Designing a minibinder against a fimbrial adhesion protein

A valine on a loop of the target, a fimbrial-type adhesion domain-containing protein from Enterobacteriaceae, offered a small greasy foothold among charged side chains. A 74-residue minibinder started out with its second helix resting on it. Every structure and outcome here is a computer's prediction about the interface, and none was measured in a lab.

Target sequence: MTKERLMKRLSRVASALMLLAAAGATAGPGASNVDIAITGEVIATASCTFSSSEPIRVEFGDVYINEIVGTAYRQAIPYQVNCKGDPDGKTVQMQVSGTAAGGDTSRLQTDASGLTIKIQNGSATLPLNRWIDFDSSSPPSLYAVLEKASGARFQDGQAFNATATLKVAYN

Starting binder: SIEEIKMLIAMGEEELKKMQELYEKLYEEFKAAGGGGENAEEELEDLYDRADDIEALKRHIEKLREELRELENQ

Backbone model:
């Protein structure tokens, strides 16, 4: 039946170039490759820096489209931020900026129709393009969660990518 | 960690409830329309897809419960 949905093909990547991660090995019928690259932009005020200038890369590996439910595909976003100096009770602010799917800031757009990414701070949805305060001694635990539209179809081996910018500033 | 898995289970159970409620609503609307009316085949396929997603979420929650039991027995 019916839809011209695409099933993603799985691939596995160990990349020295860090240009694009491929998903893990194919796991059988209906398996697909799903890759996400989250490219972080380091924006440092005088007192906070990210530990690396390289893009932060989140890879989901092998993704089975019929299993994209709930938090089944939830990955930590492995950023490290270091803030110098005692902020004397001041807070840093953080923003994940990116293209909101259909204008919905709870969903980061991917290049695969019907597939979006929800950013979480712990268990709570972190809206795109909105500054939040946090304690620099206890930075948020950020996660990327795959979500699909009901009835979404993908081709086997279809790769997907999304980009977002992680920003930090003092208030 | 035990607390993280408990959180993921709670999140999954909340989503499962929403999915089941929506499925039941759509199923009743399908029946009330005499089996989908003009778009019966598409509506029936959508119901099957939603049922599959519900079952997939139940499996995921059970995997999390098993992981929790394993950690609690260490």
């Amino acid at each position: 039946m019916t839809k011209e949905r695409l099933m993603k093909r799985l691939s596995r990547v160990a990349s020295a170039l860090m240009l694009l991660a491929a998903a893990g090995a194919t796991a059988g019928p209906g398996a697909s490759n799903v890759d996400i690259a989250i490219t972080g932009e380091v924006i440092a005020t005088a007192s906070c820096t990210f530990s690396s200038s390289e893009p932060i890369r989140v890879e989901f590996g092998d993704v089975y489209i019929n299993e994209i439910v709930g938090t089944a595909y939830r990955q930590a976003i492995p950023y490290q931020v270091n803030c110098k100096g005692d902020p004397d009770g001041k807070t840093v602010q953080m923003q994940v900026s990116g293209t909101a799917a259909g204008g919905d800031t709870s969903r980061l757009q991917t290049d695969a129709s019907g597939l979006t990414i929800k950013i979480q701070n712990g268990s709570a949805t972190l809206p795109l393009n909105r500054w939040i305060d946090f304690d620099s001694s206890s930075p948020p635990s950020l996660y990327a969660v795959l979500e699909k539209a009901s009835g979404a179809r993908f081709q086997d081996g279809q790769a997907f990518n999304a980009t977002a910018t992680l920003k930090v500033a003092y208030n | 960690s035990i607390e993280e898995i408990k959180m993921l289970i709670a999140m999954g159970e909340e989503e499962l409830k929403k999915m089941q409620e929506l499925y039941e609503k759509l199923y009743e609307e399908f029946k009330a329309a005499g089996g989908g009316g003009e778009n019966a085949e598409e509506e029936l396929e959508d119901l099957y897809d939603r049922a599959d997603d519900i079952e997939a979420l139940k499996r995921h929650i059970e995997k999390l419960r098993e992981e929790l039991r394993e950690l609690e027995n260490q």

That valine was V69, and the binder's D53, A56 and L57 gathered around it. On the same helix, E45 and D49 formed salt bridges with target R153, D53 with target K148, and R59 with target E67. The first helix reached the target's G70, T71, R74 and S123. Each step edited the best design so far, called the reference.

Step 1. Following E15K and E45N, the binder was predicted to bind far more weakly, and both edits were dropped. Binder E15 had hydrogen-bonded to the backbone of target G70, while E45 had paired with target R153. Reversing one charge and removing the other may have loosened both helices, but the variant could not be placed reliably.

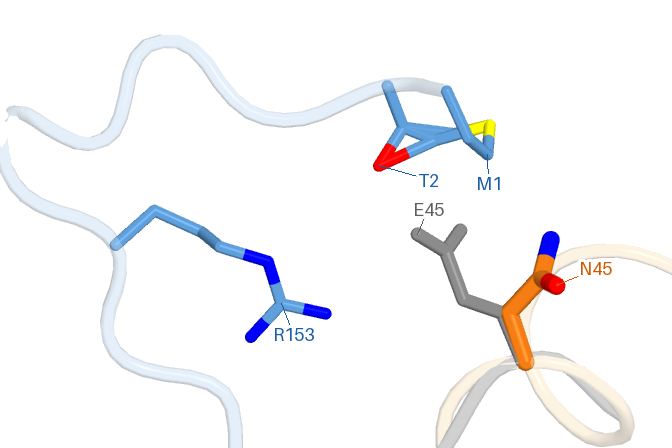
E45N laid onto the earlier pose near target M1, T2 and R153, with the old side chain gray, the new one orange and target residues blue. Throughout, dashed lines are the polar contacts of just the one model drawn; some don't hold up in repeat predictions, and the text doesn't count them.

Step 2. The E45A, D46N, A56V and L57A variant looked like a far worse binder than the reference in prediction, with no trustworthy pose. Binder D46 had only grazed target S150. The other edits removed a charge facing target R153 and reshaped the surface against target V69, either of which could have hurt.

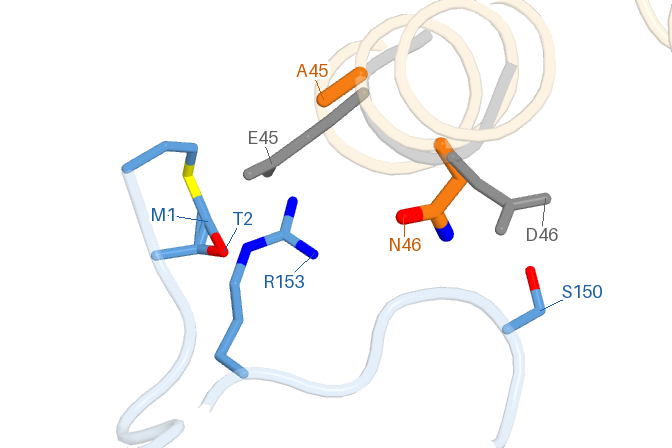
D46N and E45A laid onto the earlier pose, with target M1, T2, S150 and R153.

Step 3. For E15K with E45K, the computed verdict was strongly destabilizing for binding. Lysines replaced the glutamates that had met the target's G70 backbone and R153. Repulsion from that arginine was plausible, although the new contacts were uncertain and a neutral residue at binder position 45 had also fared badly alongside E15K.

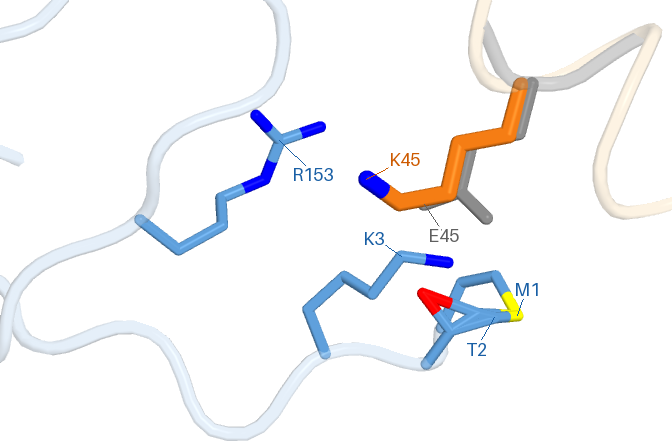
E45K laid onto the earlier pose, with target M1, T2, K3 and R153.

Step 4. After M7A, E15G, L57M and N73A, predicted binding was far weaker and no clear pose emerged. Binder M7, E15 and L57 had touched target S123, G70 and V69 respectively, while N73 had no regular partner. Glycine removes a side chain and tends to loosen a helix, but its share of the loss was unknown.

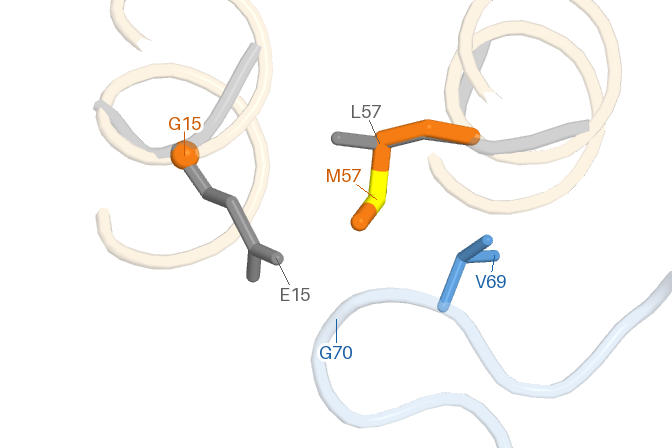
L57M and E15G laid onto the earlier pose, with target V69 and G70.

Step 5. The M7S, R50Y, D53E and H60Y variant was modelled as a far worse binder, its position unresolved. In the reference, M7 had met target S123, R50 had brushed target S150, and H60 had rested on target T71 and A72. D53E kept the charge that paired with target K148 but lengthened the side chain, so fit may have suffered.

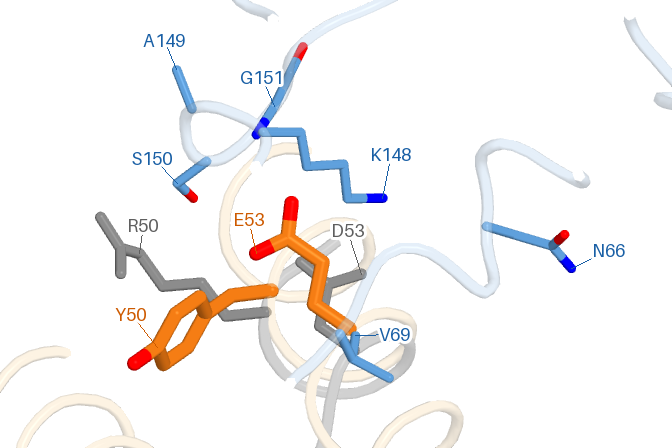
D53E and R50Y laid onto the earlier pose, with target N66, V69, K148 and S150.

Step 6. The prediction for L8Y, E45A, L57M and H60F was a large loss of binding. Binder L8 and H60 had both leaned on target T71, where larger rings might have been hard to accommodate. The edits also removed a partner of target R153 and changed one of target V69, and no dependable structure distinguished these explanations.

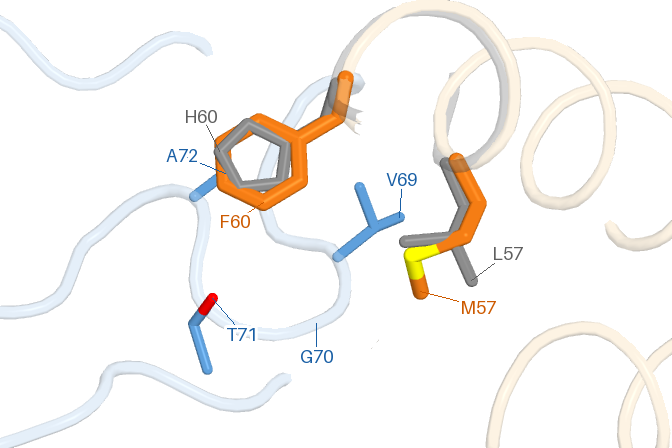
H60F and L57M laid onto the earlier pose, with target V69, G70, T71 and A72.

Step 7. Following E41H, E45D, D53S and A56G, the binder was expected to bind far more weakly, and its placement was uncertain. Binder E41 had made no lasting contact. The other edits shortened side chains that had reached target R153, K148 and V69, perhaps costing both charge pairing and packing.

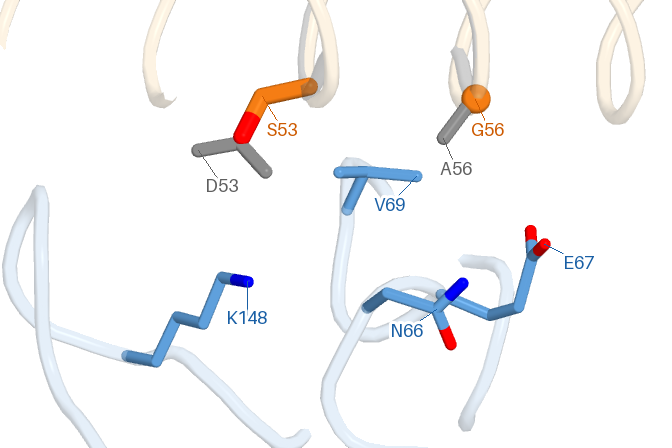
D53S and A56G laid onto the earlier pose, with target N66, E67, V69 and K148.

Step 8. The E4K and E45Q variant looked far worse in prediction, so the starting design remained the reference. The glutamates had formed salt bridges with target R74 and R153 respectively. Neither lysine nor glutamine can offer arginine a negative charge, a possible reason why no convincing pose appeared.

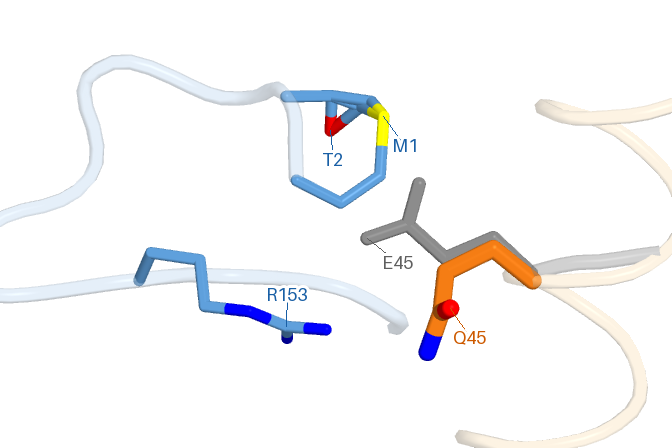
E45Q laid onto the earlier pose, with target M1, T2 and R153.

Step 9. For D52N with L57M, the computed verdict was stabilizing for binding, and the variant became the reference. Binder M57 touched target G70 as well as V69, while position 52 stayed without a steady partner. The binder shifted, and its H60 gained hydrogen bonds to target T71 and the backbone of A72. Flexible methionine may have suited this loop, though it was never tested alone and had not rescued steps 4 and 6.

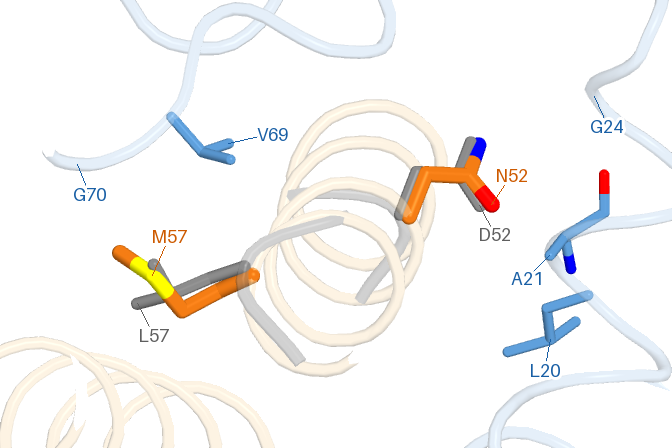
L57M and D52N, with the old binder laid onto the new pose near target L20, A21, V69 and G70.

Step 10. With D46I, Y48W, D53N and K58S, predicted binding weakened, and the reference stood. Binder position 46 lost a hydrogen bond to target S150, position 58 lost a faint touch on target S15, and the ring at 48 moved from target L20 to R9. Binder N53 still met target V69 but had no salt bridge to K148. Binder D49 also traded its bridge to target R153 for hydrogen bonds nearby, suggesting that lost charge pairing contributed.

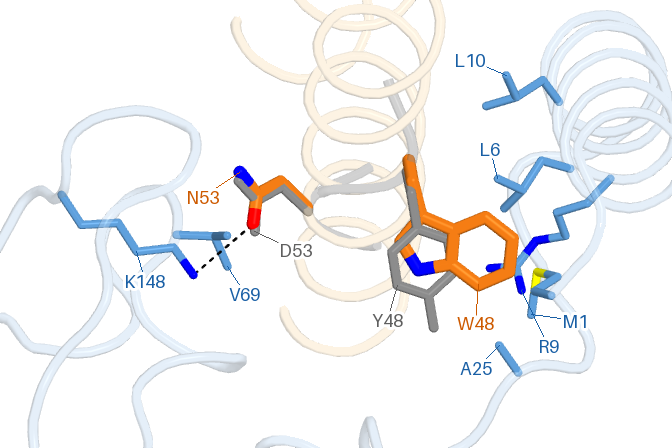
Y48W and D53N, with target residues including R9, L10, V69 and K148.

Step 11. The M7A and G12D variant looked like a better binder in prediction, and both edits were kept. Where glycine had made no steady contact, binder D12 nestled against target G70 and T71, hydrogen-bonding to the threonine's backbone and side chain. Binder M11 also reached that threonine. These gains apparently outweighed losing the contact of binder M7 with target S123 and the salt bridge from binder E4 to target R74.

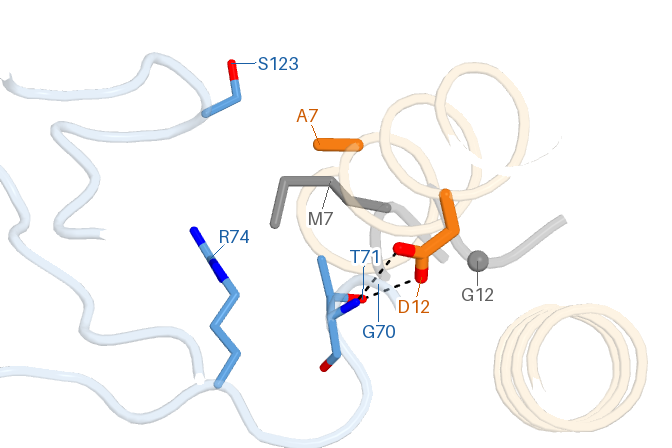
G12D and M7A, with target G70, T71, R74 and S123.

Step 12. R50M with A56P was computed to destabilize binding and was set aside. Binder M50 only skimmed target S150, where arginine had packed. Binder P56 still touched target V69, but D53 slipped off it, and binder Y27 and D46 lost contacts with target L10 and S150 respectively. Proline lacks the backbone hydrogen that a helix relies on, so distortion was a plausible cause.

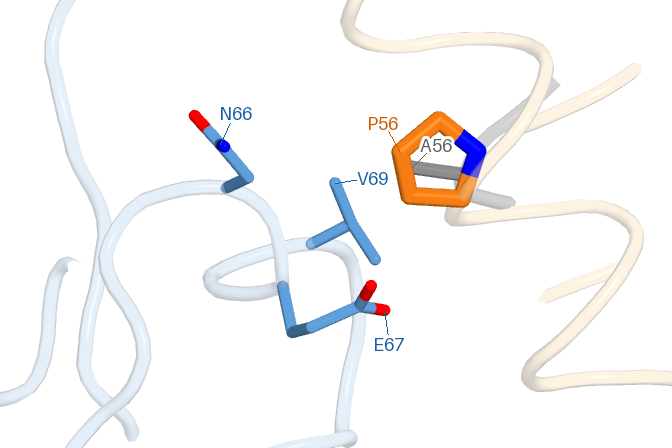
A56P, with the old binder laid onto the new pose near target N66, E67 and V69.

Step 13. Following Y27W, Y48A, M57V and L64W, the binder was predicted to bind more weakly, and no edit was kept. Its ring at 27 moved from target L10 to L6, and position 48 remained unengaged. Binder W64 gained a hydrogen bond to target T71 as H60 lost its own. The shorter V57 kept target V69 but, like binder D12, fell away from target G70, hinting at a poorer fit along the loop.

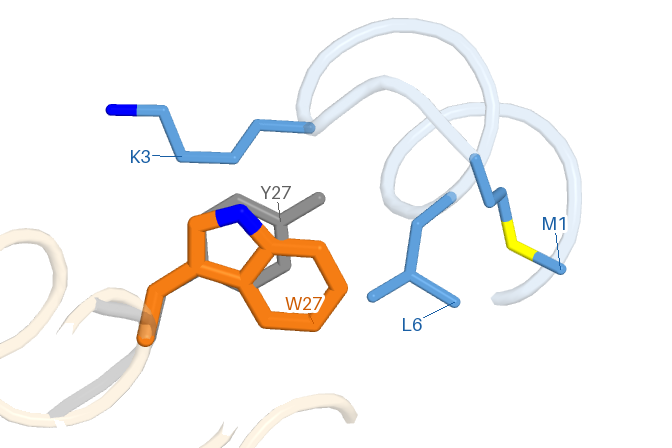
Y27W, with the old binder laid onto the new pose near target M1, K3 and L6.

Step 14. The E4I, M11L, K31M and Y48E variant was modelled as a better binder and became the reference. Unlike the tyrosine before it, binder E48 packed against target R9 and formed a salt bridge with it. Binder Y27 moved from target L10 onto V13 and A14, and binder Y23 hydrogen-bonded to the backbone of target V13. Binder I4 and M31 made only glancing contacts, while L11 kept target S123 but left T71. A closer fit to the target's helix seemed the likeliest benefit, though no edit was isolated.

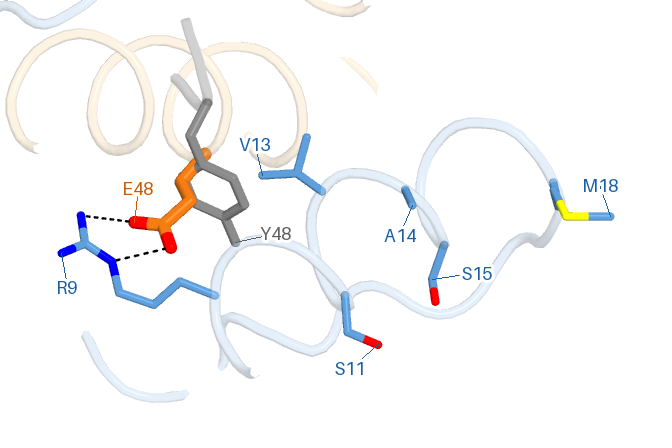
Y48E, with target residues including R9, V13 and A14.

Step 15. For A56N with R59Y, the computed verdict was strongly destabilizing for binding, and both were discarded. Binder N56 stayed on target V69 and added a hydrogen bond to the backbone of target N66, but Y59 offered nothing to replace the salt bridge with target E67. As the pose shifted, binder Y23 lost contacts with target V13 and L17, and Y27 also left that valine. The new bond was probably too little compensation.

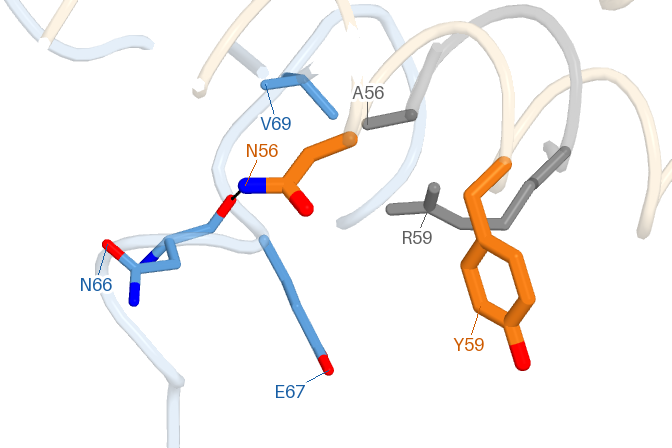
A56N and R59Y, with target N66, E67 and V69.

Step 16. After L8R and Y27F, predicted binding was weaker, and the reference held. Binder F27 preserved the tyrosine's packing on target V13, A14 and L17. Where leucine had rested on target T71 and R74, binder R8 hydrogen-bonded to the threonine but brought a positive charge close to the arginine. Repulsion may have contributed, along with lost packing of binder Y23 on target V13 and binder H60 on target T71.

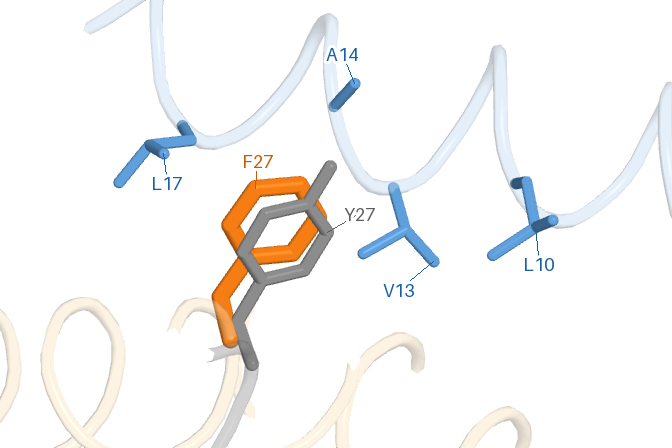
Y27F, with target L10, V13, A14 and L17.

The best design came from step 14 and was predicted to be a far better binder than the start. It carried E4I, M7A, M11L, G12D, K31M, Y48E, D52N and L57M, and its interface was modelled with confidence.

Final binder: SIEIIKALIALDEEELKKMQELYEKLYEEFMAAGGGGENAEEELEDLEDRANDIEAMKRHIEKLREELRELENQ

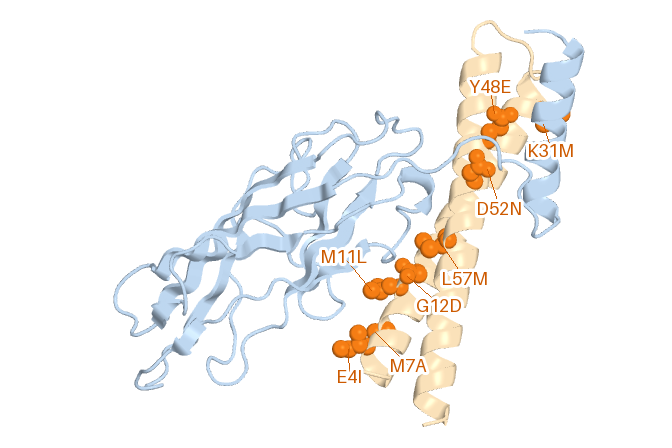
The final complex, with the target pale blue, the binder pale orange and side chains that differ from the start as orange spheres.

For this target, the predictions favored a close fit around the loop from V69 to A72. The binder supplied a small alanine at 56, a flexible methionine at 57, and hydrogen bonds from D12 and H60. Its leucines at 8 and 11 covered target T71, R74 and S123. Binder Y23, Y27, F30, L44 and L47 formed another patch, laying rings and greasy side chains on the target's helical L10, V13 and L17.

They also favored complementary charges: binder acids at 45 and 49 for target R153, at 53 for target K148 and at 48 for target R9, plus an arginine at 59 for target E67. Predicted binding fell in variants that removed such pairings, put positive charge beside target R74 or R153, replaced binder E15 or A56, shortened position 57, or enlarged the ring at 60. Those looked like the changes to avoid, with the caution that each had come alongside other edits.